# Supplementary note: antibody Fv designs against an endoribonuclease L-PSP

The target was endoribonuclease L-PSP from Paracoccaceae.

Target sequence: MYHEVIESPEAPLPLGTYTQARKAGNMIFLSGQAPIDPVEGSLAACTPEVQIRQCLKNLAAVARQAGGSLDDVVKVTVFLTDFGDFPIVNRCMAEFFSEPYPARSAVGAVALPAGGAVAIEAIMMLETC

Starting design, with VH and VL each numbered sequentially from its first residue: VH: EVQLVESGGGLIQPGGSLRLSCAASGLTLSDYNMHWVRQAPGKGLEWVSVLFASGKAKYADSVKGRFTISRNNSKNTLYLQMNSLRAEDTAIYYCARDERVNFDSWGQGTLVTVSS VL: DIQMTQSPSSVSASVGDRVTITCRASQGIYSALAWYQQKPGKAPQLLIYAASKLQSGVPPRFSGSGSGTDFTLTITSLQPEDFASYYCQQTISGYRTTFGGGTKVEIK

Predicted complex (target, then binder):
Amino acid sequence: MYHEVIESPEAPLPLGTYTQARKAGNMIFLSGQAPIDPVEGSLAACTPEVQIRQCLKNLAAVARQAGGSLDDVVKVTVFLTDFGDFPIVNRCMAEFFSEPYPARSAVGAVALPAGGAVAIEAIMMLETC
Amino acid sequence: EVQLVESGGGLIQPGGSLRLSCAASGLTLSDYNMHWVRQAPGKGLEWVSVLFASGKAKYADSVKGRFTISRNNSKNTLYLQMNSLRAEDTAIYYCARDERVNFDSWGQGTLVTVSS
Amino acid sequence: DIQMTQSPSSVSASVGDRVTITCRASQGIYSALAWYQQKPGKAPQLLIYAASKLQSGVPPRFSGSGSGTDFTLTITSLQPEDFASYYCQQTISGYRTTFGGGTKVEIK
């Protein structure tokens, strides 16, 4: 029962002492995704909606590398520097997830990596029925 | 300048079909979530459907299974295919752009009348 | 679905009057509320978003307030072009957005 490292070339490369995800048994813990464009390596456009979409795209890429999809995500935690963006989170999650939606926490933050407006982390389970 | 122009409305018998069009200029439809909203004569506004930028579609329960939202990116045109029409579908149908959860641009509307 | 209840359904007023319209949500929606103006025979136009923020080009005589379940649109000095119907909309739902029943502001 070793903890496997998951790394997708379609998501931003780690820039520090973390991995994109770690698999422990049938659970996969996905690192918080900043709204970084994995091709450009820089912060996506400054609008909150574009940033939230980029976070979700990055998580989707890691989920695919893990052998699943966003539909296997059971928990998300959303970090916002402006909680007025919460309705936009709901709209973007309705686009990227199928019902039933994952469990969720939404938290206000003073600041986020790269000066982003949002960051999102997730927990997946594979081989669940 | 953003412009949305609906067309395809008319008089139809119950059980019939119509396809509404919404021609867009000043925006690329595939960059936005696009909606249909209807208003029965003398009544309020009712959300009908969304086509997300990704192409995923969602519907109000009252129209699910009967209506289909779609777009043609090369014509920059949004569509609403309406089947099995009922008298309660009688309304002015608007297309609207969703900008940051708000409907900031609307077309002028096209009237659909369903009666015998 | 989140139901939005507007009151009054209509109001008669004169130019220069203060008009107040209320909107109540069936459950808490934070500040995710928009207000629209619709003139006869025209499409709705966005007035206010996030409960209190004015859309670009909207005159400052319009204001919005409230959070949670109870919201208010106020017109401080009614002008001839303000005779219209007004709708609130909850924007908290992922896609199942809902509107209030509307308030018609008429010439007295």
């Amino acid at each position: 029962m070793y903890h496997e490292v998951i790394e997708s070339p379609e998501a931003p490369l780690p820039l520090g002492t973390y991995t994109q995800a770690r698999k422990a048994g049938n659970m996969i813990f996905l690192s918080g995704q900043a709204p970084i464009d994995p091709v450009e390596g820089s912060l996506a456009a400054c609008t909150p909606e574009v940033q939230i979409r980029q976070c979700l795209k990055n998580l989707a890429a890691v989920a695919r590398q893990a052998g699943g999809s966003l539909d296997d995500v059971v928990k998300v935690t959303v970090f916002l520097t402006d909680f007025g963006d919460f309705p936009i989170v709901n709209r973007c999650m309705a686009e990227f997830f199928s019902e039933p939606y994952p469990a969720r926490s939404a938290v206000g933050a003073v600041a986020l990596p790269a000066g982003g407006a949002v960051a999102i982390e997730a927990i997946m389970m594979l081989e669940t029925c | 300048e953003v412009q949305l122009v609906e067309s395809g409305g008319g008089l139809i018998q119950p059980g019939g079909s119509l396809r509404l069009s919404c021609a867009a200029s000043g925006l690329t439809l595939s960059d936005y979530n696009m909606h249909w909203v209807r208003q029965a004569p003398g009544k309020g506004l009712e959300w009908v459907s969304v086509l997300f930028a990704s192409g995923k579609a969602k519907y109000a329960d009252s129209v699910k299974g009967r209506f289909t939202i779609s777009r043609n990116n090369s014509k920059n045109t949004l569509y609403l295919q309406m089947n099995s029409l009922r008298a309660e579908d009688t309304a002015i149908y608007y297309c609207a752009r969703d900008e940051r959860v708000n409907f900031d641009s609307w077309g002028q509307g096209t009237l659909v009348t369903v009666s015998s | 679905d989140i139901q939005m209840t507007q009151s009054p359904s209509s109001v008669s007023a004169s130019v220069g009057d203060r008009v107040t319209i209320t909107c109540r949500a069936s459950q808490g929606i934070y500040s995710a509320l928009a207000w629209y103006q619709q003139k006869p025979g025209k499409a709705p136009q966005l007035l206010i978003y996030a409960a209190s923020k004015l859309q670009s080009g909207v005159p400052p005589r319009f204001s919005g307030s409230g959070s949670g379940t109870d919201f208010t649109l106020t017109i401080t000095s009614l002008q001839p072009e303000d005779f219209a119907s007004y709708y609130c909309q909850q924007t908290i739902s992922g896609y199942r957005t809902t509107f209030g029943g509307g308030t018609k502001v008429e010439i007295k």

The structures were modelled and the outcomes computed from them, so every statement about binding is a prediction, not a measurement.

## CDR-H2, CDR-H3 and the edge of CDR-L3

One design combined the substitutions VH F52L in CDR-H2 and VL Y95T in CDR-L3. Predicted affinity decreased sharply against the starting design, which remained the incumbent. VH F52 had packed against target R91, A94 and E95, whereas L52 only grazed R91. Nearby, VH S54 lost its backbone hydrogen bond to target E95. VL Y95 had hydrogen-bonded to target E99; T95 lay against R91 instead. Leucine is smaller than phenylalanine and lacks its aromatic ring, which probably left this patch poorly covered.

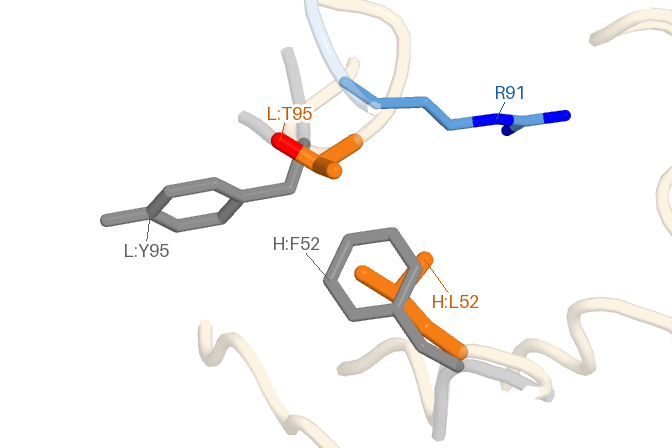
VH F52L and VL Y95T near target R91, with the old side chains in gray, the new ones in orange and the target's residues in blue. The close-ups each come from a single predicted structure, whose polar contacts are dashed; only those that persist from model to model count as bonds in the text.

The next design carried VH D98L and V101Y in CDR-H3 with VL T91I in CDR-L3. It was expected to be a much weaker binder, and the incumbent stayed. D98 had formed a salt bridge with target R91, V101 had packed on P87, I88 and R91, and VL T91 had made only slight contact with P87. The variant's pose was too uncertain to show new contacts. A likely factor is that leucine, being uncharged, cannot replace the salt bridge.

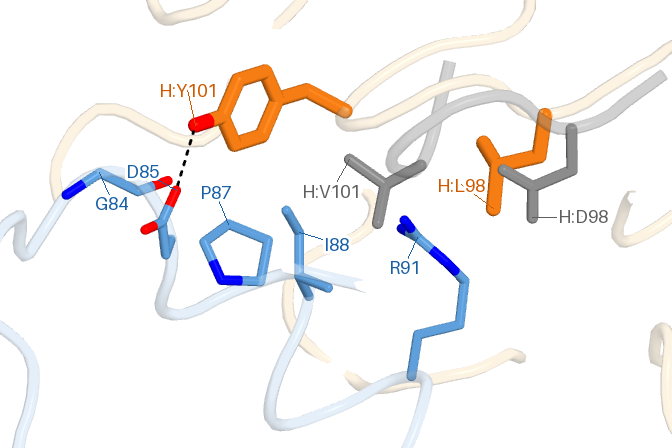
VH V101Y and D98L, with target residues G84, D85, P87, I88 and R91.

VH F52D, VH R100S and VL G94A were then combined. The modelled interface deteriorated severely, leaving the incumbent unchanged. F52 had supplied the broad contact with target R91, A94 and E95, while VH R100 and VL G94 had made only passing contacts with their surroundings. No reliable placement of the new residues was obtained. Aspartate is small and negatively charged, so it probably suited a site beside target E95 poorly.

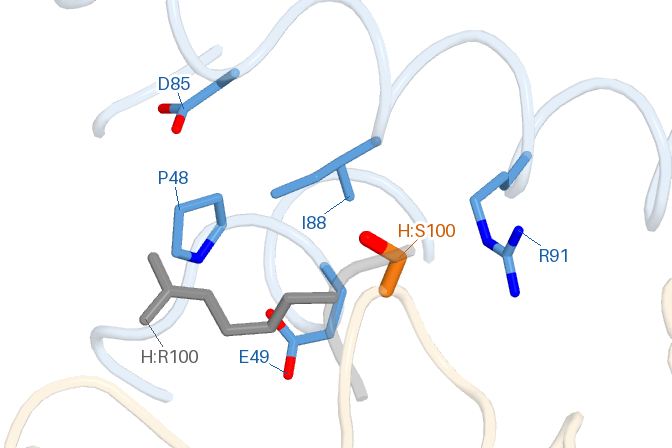
VH R100S, with target residues P48, E49, D85, I88 and R91.

Another design paired VH F52L with VH V101K. It was a far poorer predicted binder than the incumbent and was set aside. The original F52 packed on target R91, A94 and E95, and V101 on P87, I88 and R91; where their replacements would sit could not be modelled with confidence. The lysine probably fitted badly, since it put a long, charged chain where a compact nonpolar one had met proline and isoleucine.

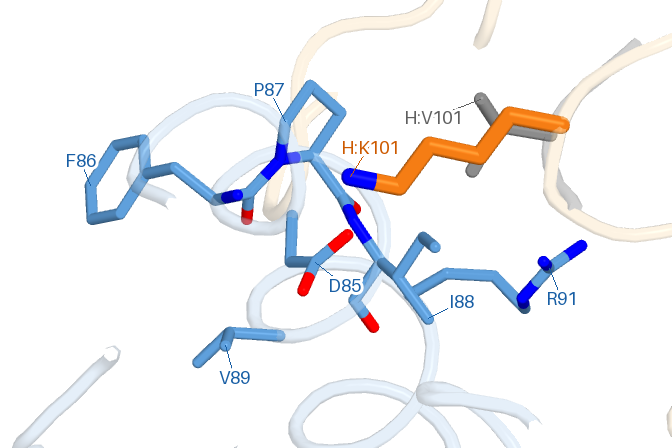
VH V101K, with target residues D85, F86, P87, I88, V89 and R91.

VH F52N, A53Y and V101E came together in the following design. Predicted affinity fell by a large margin, and the starting design was still the incumbent. The substitutions replaced the F52 and V101 packing described above, along with A53, which had lightly touched target R53 and E95. The new contacts remained unresolved. Both F52N and V101E put polar or charged groups in place of nonpolar ones, a plausible cause of the loss, although the effect of A53Y cannot be separated.

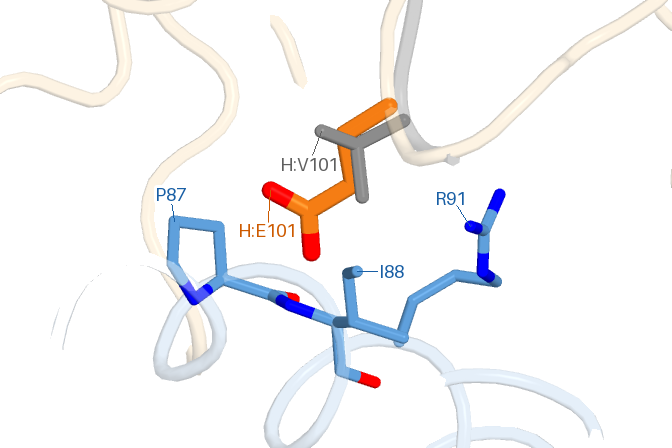
VH V101E, with target residues P87, I88 and R91.

## The light-chain loops and the centre of CDR-H3

In this design, VH R100L was joined by VL A32F in CDR-L1 and VL I92L in CDR-L3. The modelled interface became much worse, so the incumbent was retained. VL A32 had packed on target P87, and I92 had packed on F86 and P87 while its backbone hydrogen-bonded to N90. VH R100 had only brushed target E49, I88 and R91. The model gave no dependable view of the replacements. Phenylalanine is much bulkier than alanine and may have crowded the contact with P87.

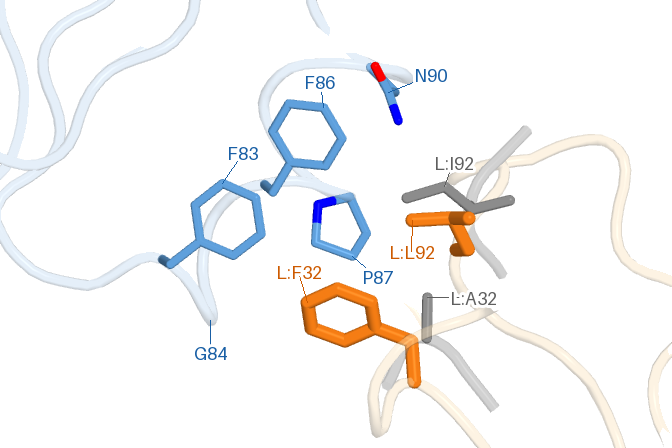
VL I92L and A32F, with target residues F83, G84, F86, P87 and N90.

VH E99Y in CDR-H3 and VL G94D in CDR-L3 made up the next design. It was expected to be a stronger binder and became the new incumbent. Neither E99 nor Y99 of VH held a steady contact with the target. VL G94 had touched target N90, R91 and A94 only lightly; D94 packed on A94 and Y101, hydrogen-bonded to Y101, and made a backbone hydrogen bond to R91. VL R96 also gained a salt bridge with target E99. These polar contacts may have outweighed the like charge between D94 and target E99, but the contribution of VH E99Y was not isolated.

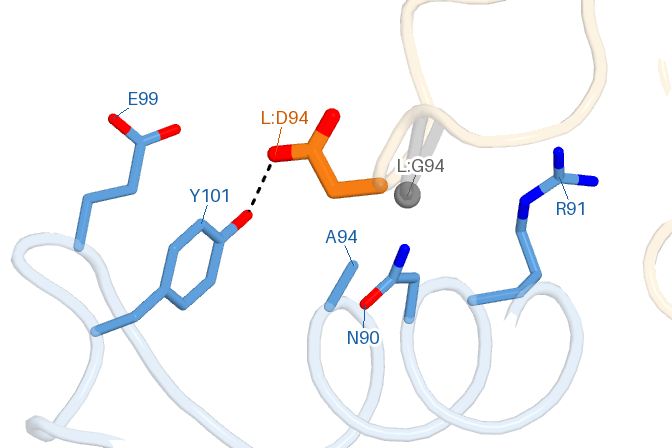
VL G94D, with target residues N90, R91, A94, E99 and Y101.

A further design held VH N33T in CDR-H1, VH K58L in CDR-H2 and VL D94G, which restored the starting glycine. Predicted affinity was essentially unchanged, and the incumbent was kept. VH N33 had hydrogen-bonded to target R53, while T33 made no steady contact; L58 merely skimmed A94. VL G94 kept the backbone hydrogen bond to R91 but gave up the side-chain contacts with A94 and Y101. Losing the like charge near target E99 may have offset part of that cost.

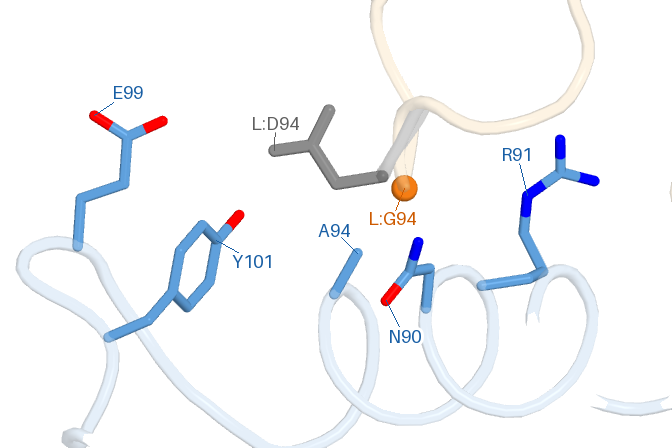
VL D94G, with target residues N90, R91, A94, E99 and Y101.

VH D31E in CDR-H1 was tested with VL D94Y. The result was a much poorer predicted binder, and the incumbent held. VH D31 had barely met target R53, whereas VL D94 had made the contacts with R91, A94 and Y101 already described. The variant could not be placed reliably. Tyrosine is larger than aspartate and carries no charge, so it may not have fitted the same space, though D31E could have contributed.

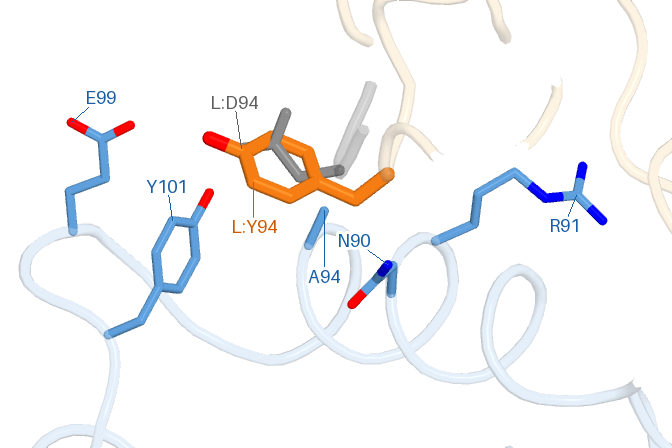
VL D94Y, with target residues N90, R91, A94, E99 and Y101.

## The CDR-H2 turn and its neighbours

VH S54N, VH D98G and VL S93R were introduced together. Predicted affinity dropped steeply, and the incumbent was unchanged. VH S54 had bonded to target E95 through both its backbone and its side chain, D98 had held its salt bridge with R91, and VL S93 had touched N90 and R91 lightly. What replaced these contacts was unclear from the model. Glycine has no side chain with which to keep the salt bridge, a probable part of the loss.

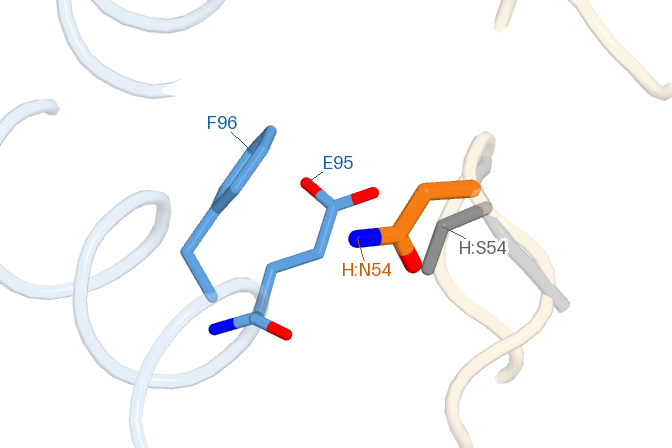
VH S54N, with target residues E95 and F96.

The design that followed contained VH S54Q, K56S and R100Y. Its modelled interface was far worse than the incumbent's, and it was not adopted. Q54 still hydrogen-bonded to and packed on target E95. K56, however, had hydrogen-bonded through its side chain to the backbone of A94 and F97 and packed on E95, while S56 only grazed E95. At position 100, arginine had packed on P48 and I88 with a backbone hydrogen bond to E49; tyrosine packed on T47 and P48 without that bond. Serine is probably too short to replace the reach of K56.

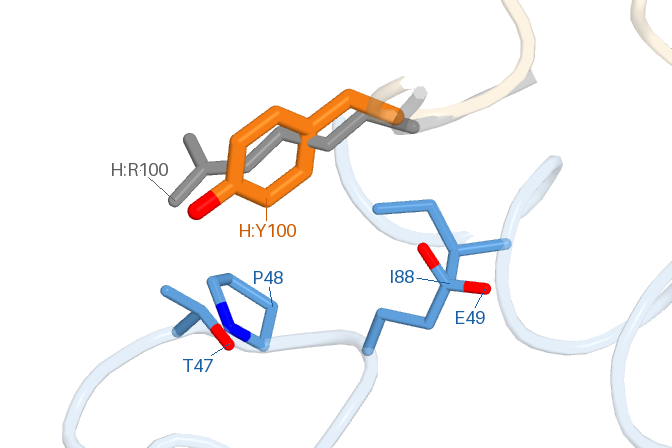
VH R100Y, with target residues T47, P48, E49 and I88.

VH A53D and VL R96K formed another pair. The design was predicted to bind much more weakly, so the incumbent remained. VH A53 had lightly touched target R53 and E95, and VL R96 had formed a salt bridge with target E99. No trustworthy pose emerged. The contacts do not explain the size of the drop: D53 could in principle attract target R53, and lysine keeps the positive charge of arginine.

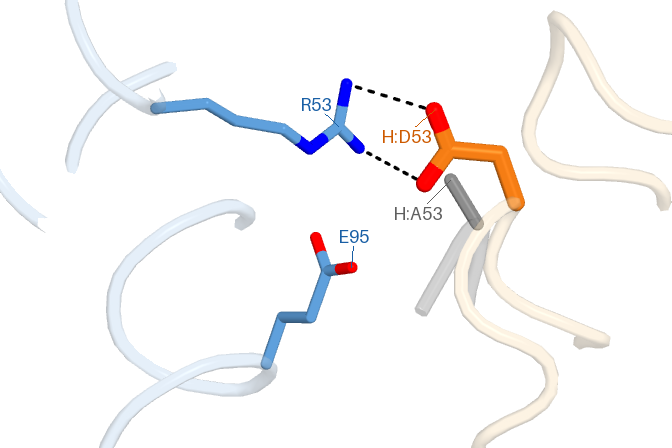
VH A53D, with target residues R53 and E95.

VH S54H was next combined with VL R96N. Predicted affinity again decreased greatly, with no change of incumbent. The original S54 bonded closely with target E95, and VL R96 had its salt bridge with target E99. The new arrangement was not resolved. Histidine is bulkier than serine and may have disturbed the tight contact with E95, while neutral asparagine could not have preserved the salt bridge.

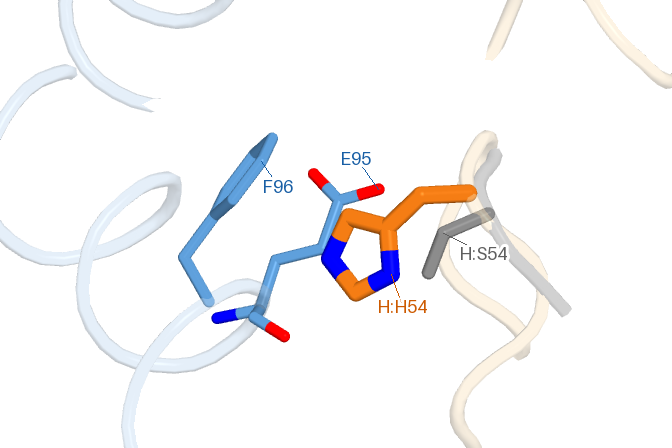
VH S54H, with target residues E95 and F96.

## CDR-H3 position 100 and the tip of CDR-L3

VH R100E and VL D94G were brought together in one design. It was a better predicted binder and replaced the incumbent. R100 had packed on target P48 and I88; E100 packed on E49 and I88, kept the backbone hydrogen bond to E49 and added one from its side chain to the backbone of E49. VL G94 retained its backbone bond to R91, and S93 gained one. The hydrogen bond from VL Y95 and the salt bridge from VL R96, both to target E99, were lost. The added bond may have helped, but E100 also sat near the like-charged E49, so the contacts explain the gain only in part.

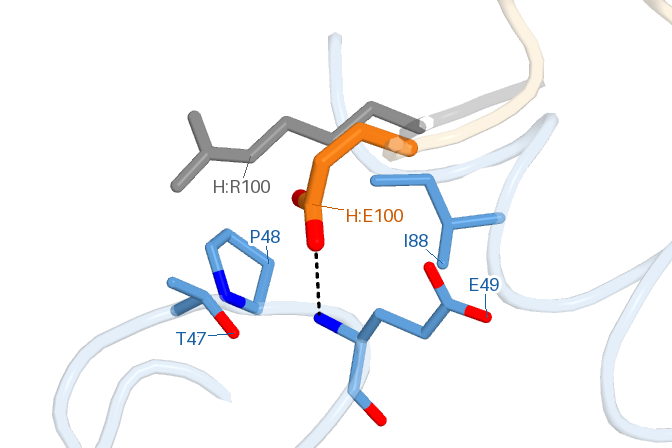
VH R100E, with target residues T47, P48, E49 and I88.

VL G94S and Y95E were substituted side by side. The modelled interface worsened dramatically, and the incumbent stayed in place. S94 kept the backbone hydrogen bond to target R91 and packed on N90. Y95 had lightly touched R91, A94, E99 and Y101, whereas E95 of VL lay close to target E99. Repulsion between these acidic side chains is a likely reason for the decline.

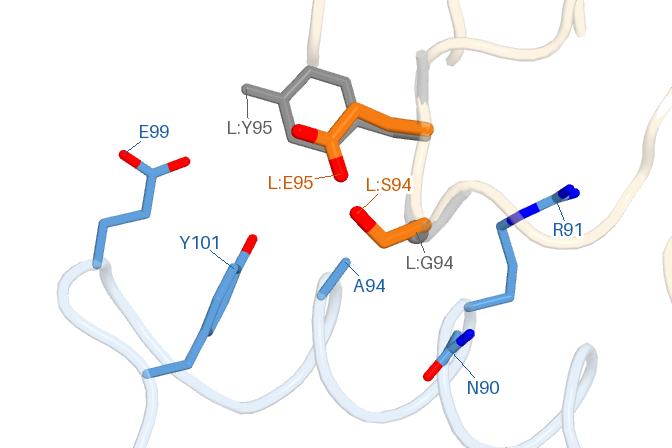
VL G94S and Y95E, with target residues N90, R91, A94, E99 and Y101.

## The CDR-H1 and CDR-H2 rim

This design joined VH N33T, A53E and K58L. Predicted affinity increased, and it became the incumbent. T33 lost the hydrogen bond that N33 had made to target R53 and only brushed E49 and R91, while L58 skimmed A94. A53 had made slight contacts; E53 packed on target R53, formed a salt bridge with it and made a backbone hydrogen bond to E95, despite a like charge near E49. VH E100 also gained contact with T47. The new salt bridge is a plausible source of the gain, but the substitutions were not separated.

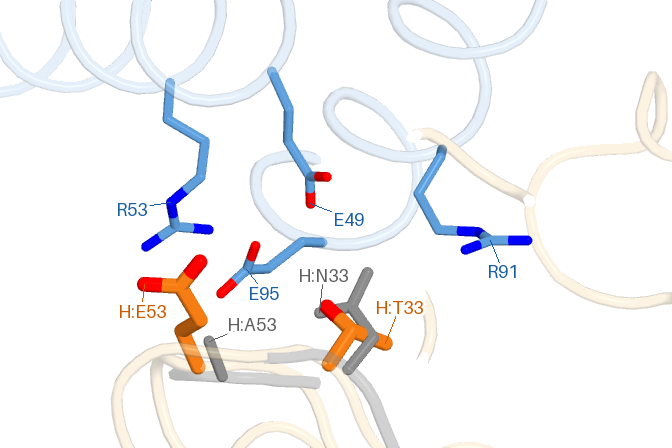
VH A53E and N33T, with target residues E49, R53, R91 and E95.

## The final complex

The last incumbent was the best design overall. It was predicted to be a far stronger binder than the starting design, and its interface was modelled with confidence. It differed by VH N33T, A53E, K58L, E99Y and R100E; its VL had returned to the starting sequence.

Final design: VH: EVQLVESGGGLIQPGGSLRLSCAASGLTLSDYTMHWVRQAPGKGLEWVSVLFESGKALYADSVKGRFTISRNNSKNTLYLQMNSLRAEDTAIYYCARDYEVNFDSWGQGTLVTVSS VL: DIQMTQSPSSVSASVGDRVTITCRASQGIYSALAWYQQKPGKAPQLLIYAASKLQSGVPPRFSGSGSGTDFTLTITSLQPEDFASYYCQQTISGYRTTFGGGTKVEIK

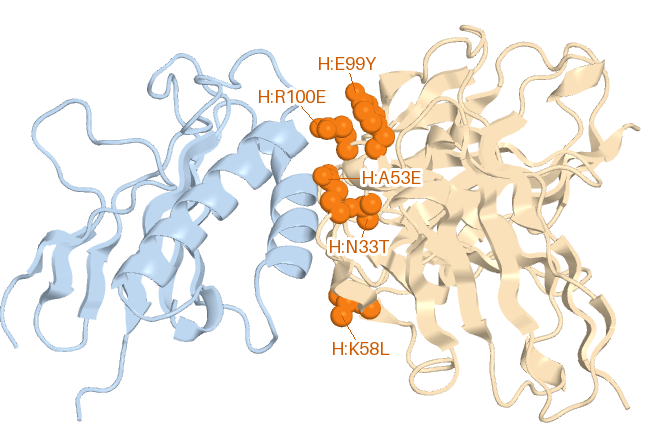
The whole final complex, with the target in pale blue, the binder in pale orange and the side chains that differ from the start as orange spheres.

## What this target wants from a binder

The predictions favored a large aromatic at VH 52, against target R91, A94 and E95: leucine, aspartate and asparagine all accompanied large losses. They favored compact, nonpolar valine at VH 101, against P87 and I88, over tyrosine, lysine or glutamate. An acid at VH 98 suited target R91. Small serine at VH 54 and long, positive lysine at VH 56 suited the stretch around E95. Because these substitutions were made in combinations, their separate costs remain uncertain.

Glutamate was favored at VH 53, facing target R53, and at VH 100, beside T47 and E49. Charge alone was not a sufficient guide at 53, since a design with the shorter aspartate fared badly, albeit alongside VL R96K. At 100, designs with serine, leucine or tyrosine did poorly, again with other changes present.

In VL, the predictions supported keeping A32 and I92 against F86 and P87, and Y95 near target E99, where added negative charge looked unwise. Glycine at VL 94 was adequate: aspartate appeared in one improved design, but the best design did without it. The separate effects of VH N33T, K58L and E99Y remain unknown.